# Tuning a nanobody against an HPr domain

The nanobody covers a largely hydrophobic, mostly helical surface with a few charged residues on its target, an HPr domain-containing protein from Coriobacteriaceae. All structures and binding effects here come from computation, not experiment.

Target sequence: MVEFTHVVQGRAGLHARPVAEICSFAGSYDGKITLAFSGQTVSTTDVMGVMGLGARQGDELRFSVEGPDEQSTADRLRAKLESCL

Starting nanobody: EVQLVESGGGLVQPGRSLTLSCAASGFTVSDYATGWYRQAPGKQRELVAAIIDGYTLYADSVKGRFTISRDNAKNSIYLQMNSLRPEDTALYYCAILIVRRLPSGTTRSYIYWGQGTQVTVSS

In silico complex, binder last:
Amino acid sequence: MVEFTHVVQGRAGLHARPVAEICSFAGSYDGKITLAFSGQTVSTTDVMGVMGLGARQGDELRFSVEGPDEQSTADRLRAKLESCL
Amino acid sequence: EVQLVESGGGLVQPGRSLTLSCAASGFTVSDYATGWYRQAPGKQRELVAAIIDGYTLYADSVKGRFTISRDNAKNSIYLQMNSLRPEDTALYYCAILIVRRLPSGTTRSYIYWGQGTQVTVSS
Repeated sequence: MVEFTHVVQGRAGLHARPVAEICSFAGSYDGKITLAFSGQTVSTTDVMGVMGLGARQGDELRFSVEGPDEQSTADRLRAKLESCL
Repeated sequence: EVQLVESGGGLVQPGRSLTLSCAASGFTVSDYATGWYRQAPGKQRELVAAIIDGYTLYADSVKGRFTISRDNAKNSIYLQMNSLRPEDTALYYCAILIVRRLPSGTTRSYIYWGQGTQVTVSS
């Protein structure tokens, strides 16, 4: 299991476009990716749950990657988050 | 005042089709993330399909078989379910995500659910 954090950089926060990109990434992974914020944890396969976290610019998100090639998967997810969130 | 009323469920044989409908009132479906969840006996509620800001997303188990759509004139959301399998047996819920900004500047969100419509796929 690999955990890391990401601070939301976009002014629009955790809105539909970055959520769709994160959920698409997670859907192609043969393991589990979860996202925690403000005492709530959701699977990144639950797009409405992810949007419902309501994270805004400056908020810190905690990701957990568990499964095959979890370190390389976490690295690729972190890079995607930096480009879209 | 937000109300979601599901209909269209029933008992069907494997391989058949059903169309679920969700009539919404108290909000405009095109303004919010909306979708369908299902809960099989002894399992957690899971997302089946969603419409989010013009994107449509599906659970892997239903891709290619289910289609979510909406009719803004009727303020309704639909789930077309083709090639039904026994594994699709569940209580299906229409859902809407409402996001509210509080006076404090904090954002709160709620998922509102309908009462559910039962789909049973059995010989």

Numbering runs sequentially along each chain, without an antibody scheme. Target residues are labelled as such; all others are the binder's.

Initially, framework Y37 hydrogen-bonds to target D46. Among the binding loops, CDR2 covers target A16, R17, A20, V47 and M51, while CDR3 meets target M51 and G52. Each candidate mutates the incumbent, the best design so far, and is compared with it.

## T to Q at position 107

Does a longer polar side chain in CDR3 matter?

Result: The mutation is predicted to be neutral and is not kept. Threonine only grazes target R56, and glutamine only grazes target G54.

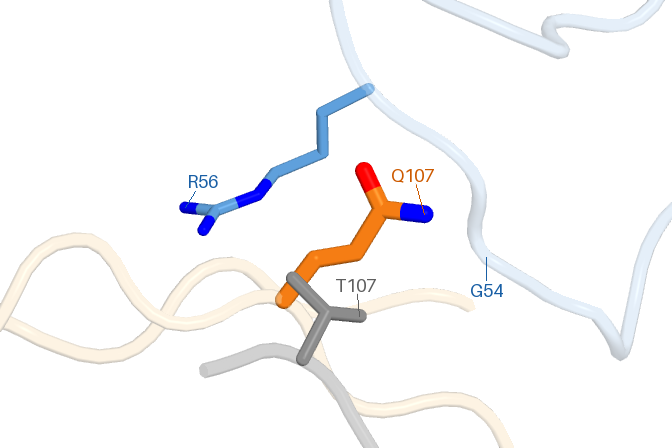
T to Q at position 107 beside target G54 and R56, with the old side chain gray, the new orange and the target blue. Dashes in these pictures mark polar contacts in a single prediction; only those that persist from model to model count as bonds in the text.

## A to I at position 50

What does extra bulk do in CDR2?

Result: The predicted effect is negative, so alanine stays. It sits just within reach of target V47, whereas isoleucine yields no reliable binding arrangement, perhaps through crowding.

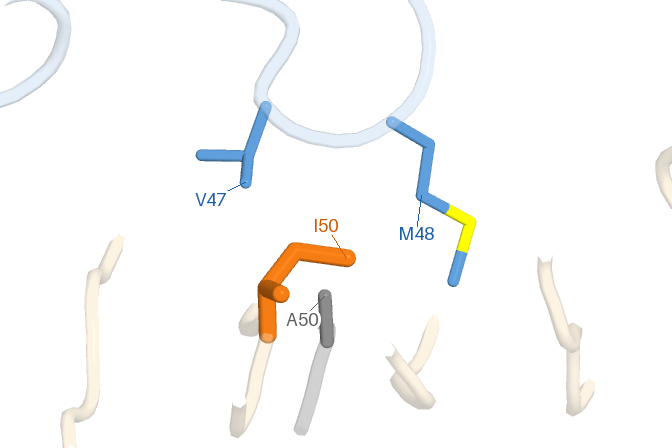
A to I at position 50, with target V47 and M48.

## L to F at position 57

How does an aromatic ring fare in CDR2?

Result: It is predicted to be beneficial, and this candidate becomes the incumbent. Leucine rests on target V47; phenylalanine spans target A20 and V47. The ring plausibly fits these small hydrophobic residues better, although Y55 loses its hydrogen bond to target R17.

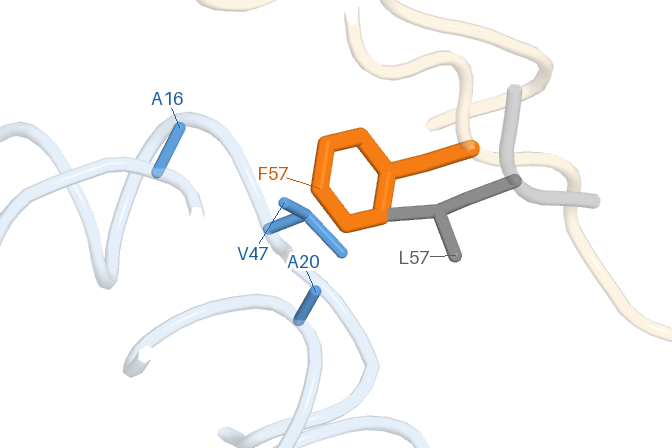
L to F at position 57, with target A16, A20 and V47.

## Y to E at position 55, F to I at 57, R to N at 108

What follows from replacing two CDR2 rings and a CDR3 arginine?

Result: The combination is predicted to be strongly deleterious and is discarded. The rings cover target A16, R17, A20 and V47 in the incumbent, while R108 has no stable contact. Losing that cover may be responsible, but the candidate cannot be placed reliably.

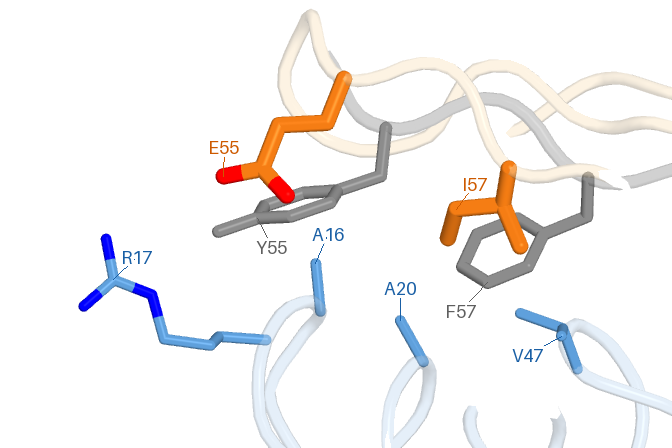
Y to E at position 55 and F to I at 57, with target A16, R17, A20 and V47.

## A to L at position 95, L to F at 97, R to D at 101

How does CDR3 respond to added bulk and a charge reversal?

Result: The predicted effect is negative; the incumbent stands. D101 removes a like-charge pairing with target R56, L95 meets target M48, and F97 retains target M51 and G52. However, the binder shifts and S109 loses its hydrogen bond to target G52.

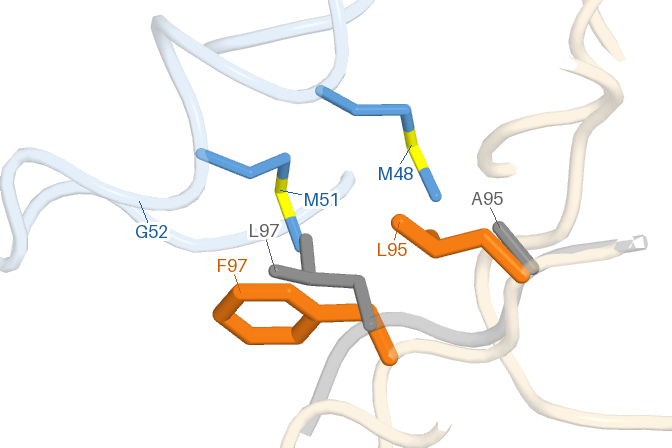
A to L at position 95 and L to F at 97 near target M48, M51 and G52, with the old binder overlaid on the new pose.

## A to I at position 50, alongside F57

What does this CDR2 mutation do in the present incumbent?

Result: It is predicted to be deleterious and is dropped. Alanine now contacts target M48. Isoleucine adds target V47, but Y37 loses its hydrogen bond and packing with target D46, suggesting that bulk displaces a neighbour.

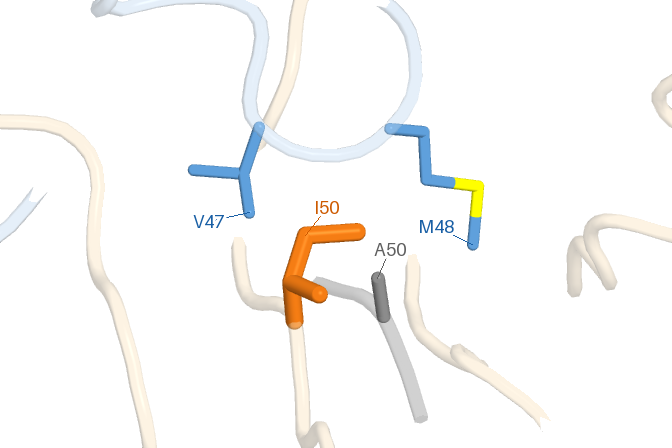
A to I at position 50, beside target V47 and M48.

## D to E at position 53, Y to K at 110

Do a longer CDR2 acid and a CDR3 lysine change anything?

Result: The pair is predicted to be neutral and is left behind. Either acid touches target A16, and neither residue at 110 engages the target steadily.

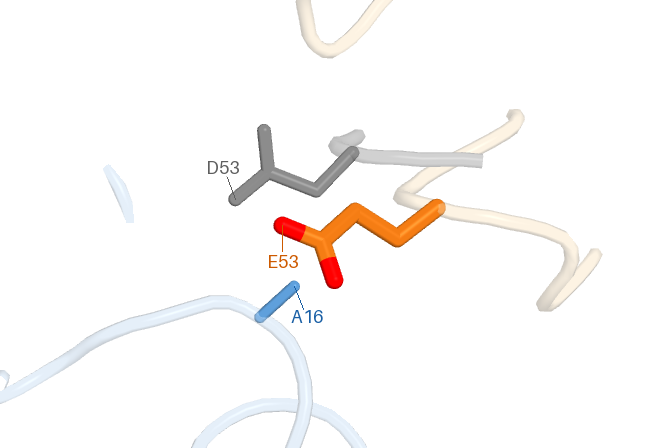
D to E at position 53, with target A16.

## F to L at position 57, Y to K at 110

What if that lysine accompanies the original CDR2 leucine?

Result: The predicted effect is negative, so neither is kept. Leucine reaches target A20 and V47, as phenylalanine does, but L47 loses target D46 and A50 loses target M48. With K110 still unengaged, the missing ring is the likelier cause.

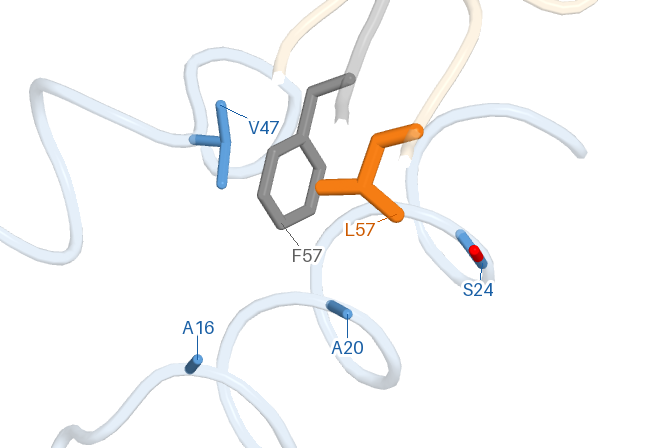
F to L at position 57, with target A16, A20, S24 and V47.

## A to L at position 95

How does this CDR3 mutation behave alone?

Result: Leucine is predicted to be deleterious, and alanine remains. A marginal contact with target M48 becomes firm, but S109 again loses its hydrogen bond to target G52, hinting at limited room.

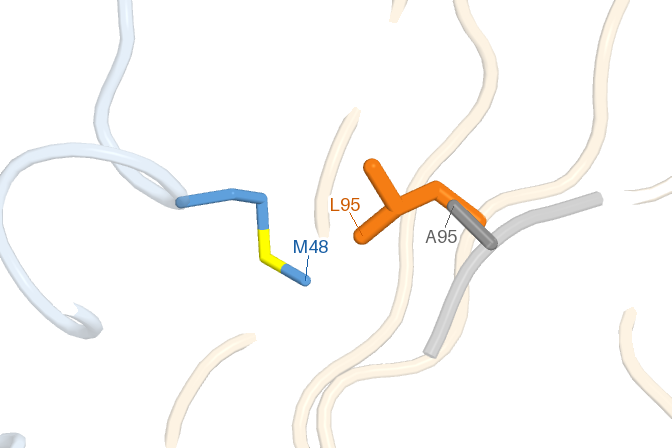
A to L at position 95, with target M48.

## G to E at position 54, V to Q at 99, S to R at 109

What do longer polar residues bring to CDR2 and CDR3?

Result: The predicted effect is positive, and all three carry forward. Serine hydrogen-bonds to the backbone of target G52; arginine bonds to that of target G54 and lies across both glycines. I111 also gains target M48. Positions 54 and 99 stay unengaged, making R109 a plausible but unisolated contributor.

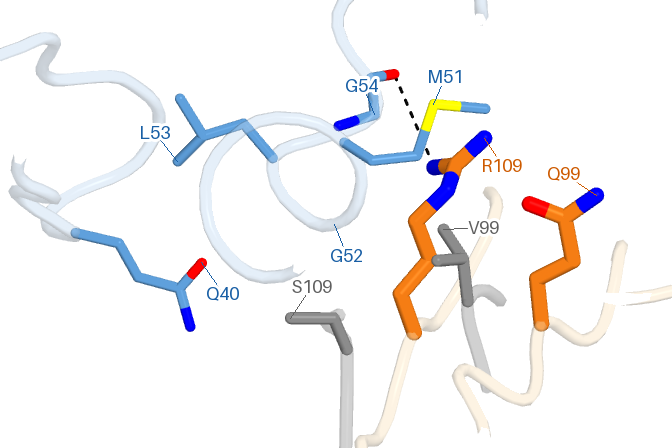
S to R at position 109 and V to Q at 99, with target Q40 and M51 through G54.

## T to M at position 34, E to G at 54, F to L at 57

What about a CDR1 methionine with two CDR2 reversions?

Result: This candidate is predicted to be strongly deleterious and is set aside. Position 34 still skims target M48, and 54 remains unengaged. L57 adds target C23 and S24, yet L47 and A50 lose target M48. Leucine may seat the binder differently, though the contacts hardly explain so large a drop.

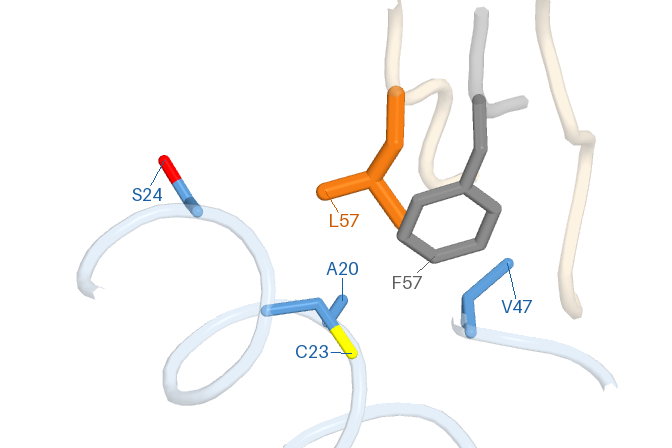
F to L at position 57, with target A20, C23, S24 and V47.

## F to W at position 57, L to K at 97

How do a larger CDR2 ring and a CDR3 charge combine?

Result: The predicted effect is strongly negative; neither is retained. F57 covers target A20 and V47, and L97 covers target M51 and G52, but their replacements give no dependable complex. Excess bulk or a buried charge could be responsible.

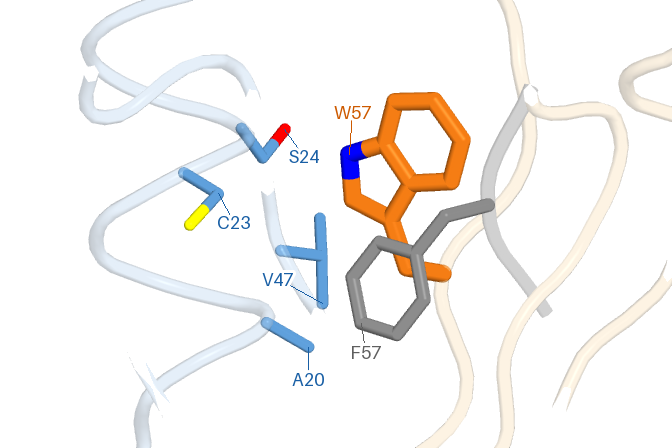
F to W at position 57, with target A20, C23, S24 and V47.

## T to R at position 106, I to M at 111

What do two flexible side chains do in CDR3?

Result: Together they are predicted to be beneficial and join the incumbent. Unlike the unengaged threonine, R106 forms a salt bridge with target D59, despite lying against positive target R56. M111 keeps isoleucine's contact with target M48, and R109 gains a hydrogen bond to the backbone of target L14. The credit cannot be divided.

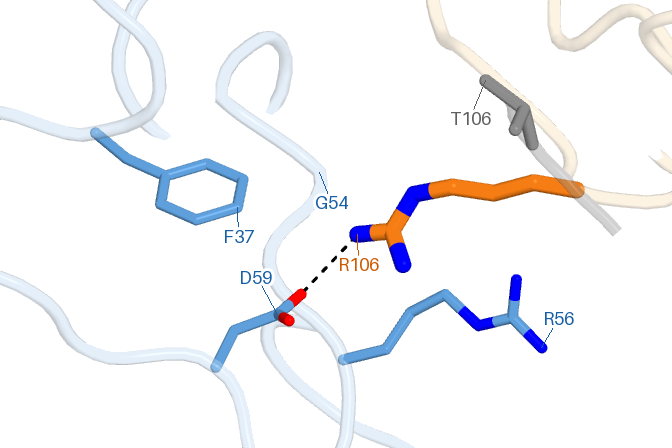
T to R at position 106, with target F37, G54, R56 and D59.

## Y to F at position 55, R to P at 109

What if CDR2 sheds a hydroxyl and CDR3 gains a proline?

Result: The change is predicted to be neutral, leaving the incumbent in place. F55 keeps target R17 and A20 but not A16. Proline still covers target G52 and G54 without arginine's hydrogen bonds, so coverage may matter more than those bonds.

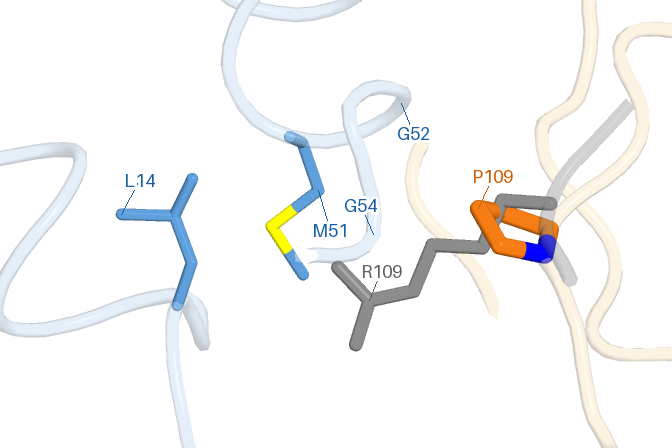
R to P at position 109, with target L14, M51, G52 and G54.

## I to Y at position 52, R to D at 106, R to S at 109

How does a CDR2 tyrosine fare with two CDR3 arginines replaced?

Result: The trio is predicted to be deleterious and is not adopted. D106 trades the salt bridge with target D59 for one with target R56, while position 52 loses target V47 and position 109 loses target M51 and G54. Lost packing may outweigh the better charge match.

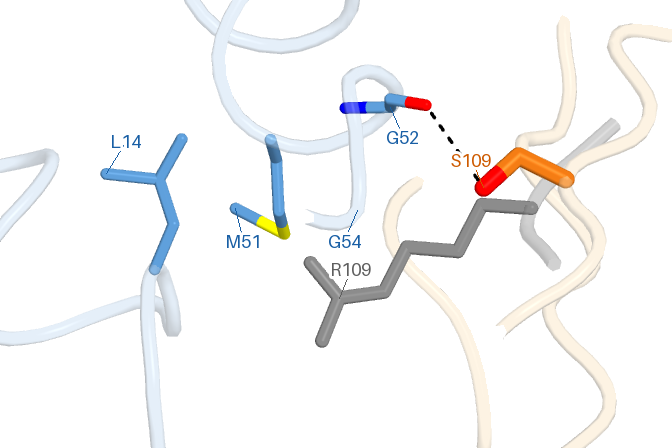
R to S at position 109, with target L14, M51, G52 and G54.

## L to A at position 97, R to L at 109

What happens when CDR3 loses one leucine and gains another?

Result: The predicted effect is strongly negative, and the incumbent holds. A97 touches target M48 instead of target M51 and G52. L109 gives up target G54 and the backbone hydrogen bonds, and the R106 salt bridge disappears. Either mutation could contribute.

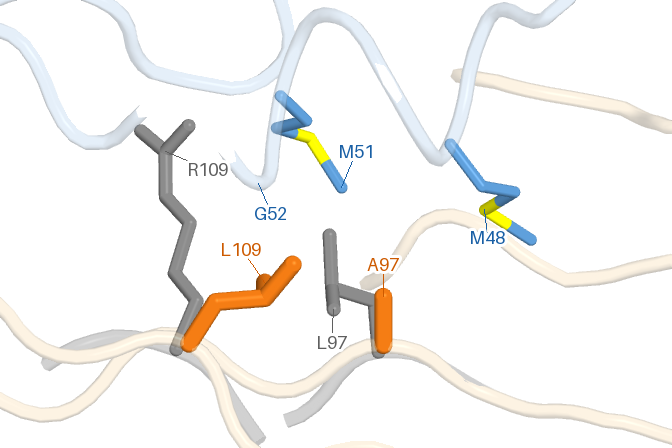
L to A at position 97 and R to L at 109 near target M48, M51 and G52, with the old binder overlaid on the new pose.

## Y to H at position 32, I to L at 52

Do a CDR1 histidine and different branching in CDR2 matter?

Result: They are predicted to be beneficial, and both are kept. L52 retains target A16, V47 and M51 and adds target V19. Position 32 has no lasting contact either way, so leucine's fit is the likelier explanation.

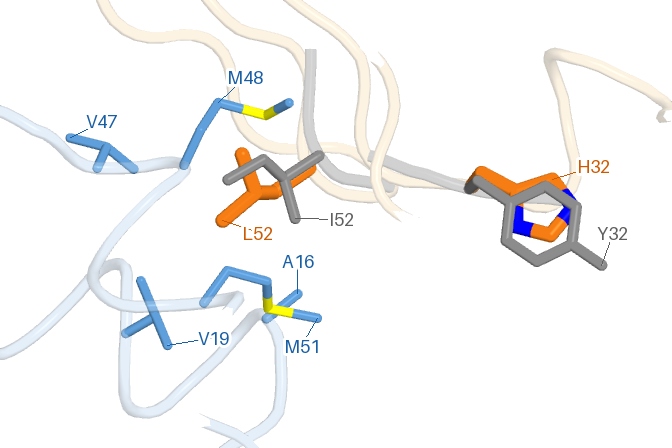
I to L at position 52 and Y to H at 32, with target A16, V19, V47, M48 and M51.

## Y to H at position 55, I to L at 96

How do the same substitutions fare elsewhere in CDR2 and CDR3?

Result: Here the predicted effect is negative, and both are dropped. Tyrosine covers target A16, R17 and A20; the smaller histidine reaches only target A20. That loss probably matters, since either residue at 96 merely brushes target M48.

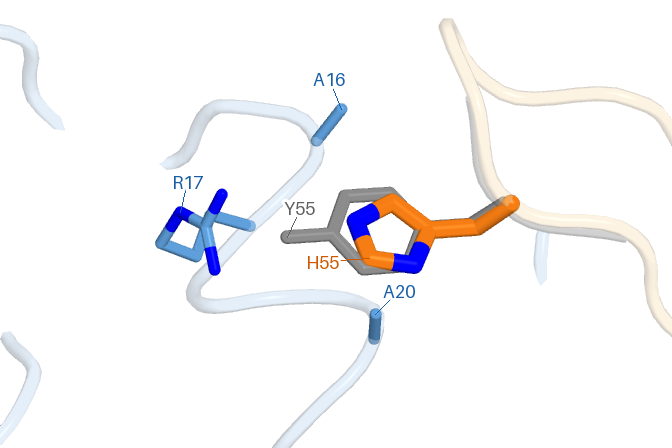
Y to H at position 55, with target A16, R17 and A20.

## What this target wants

The best design is the incumbent carrying H32, L52, E54, F57, Q99, R106, R109 and M111. Its interface is confidently modelled, and the predicted effect relative to the start is strongly positive.

Final nanobody: EVQLVESGGGLVQPGRSLTLSCAASGFTVSDHATGWYRQAPGKQRELVAAILDEYTFYADSVKGRFTISRDNAKNSIYLQMNSLRPEDTALYYCAILIQRRLPSGRTRRYMYWGQGTQVTVSS

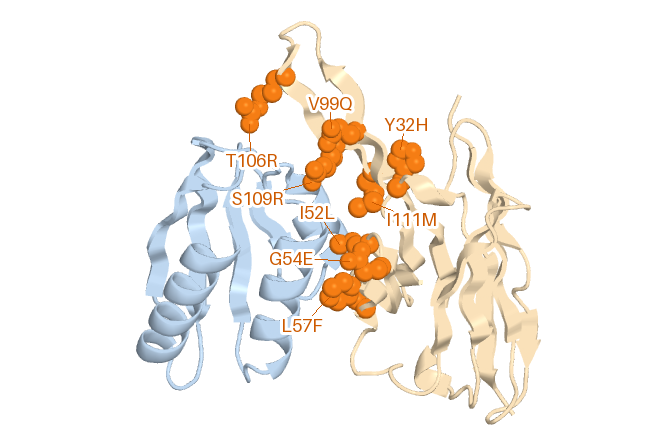
The final complex, with the target pale blue, the binder pale orange and mutated side chains as orange spheres.

The predictions favor fitted hydrophobic cover: leucine at 52 against target V19 and V47, phenylalanine at 57 over target A20 and V47, and tyrosine or phenylalanine at 55 beside target R17. In CDR3, they favor leucine at 97 on target M51 and G52, and a residue at 109, such as arginine, that spans target G52 and G54. R106 and M111 are favored as a pair, and Y37 supplies a hydrogen bond to target D46.

They disfavor bulk at 50 and 95, and combinations that strip the CDR2 rings or make 97 small or charged. An added contact appears to be worth little if it unseats its neighbours.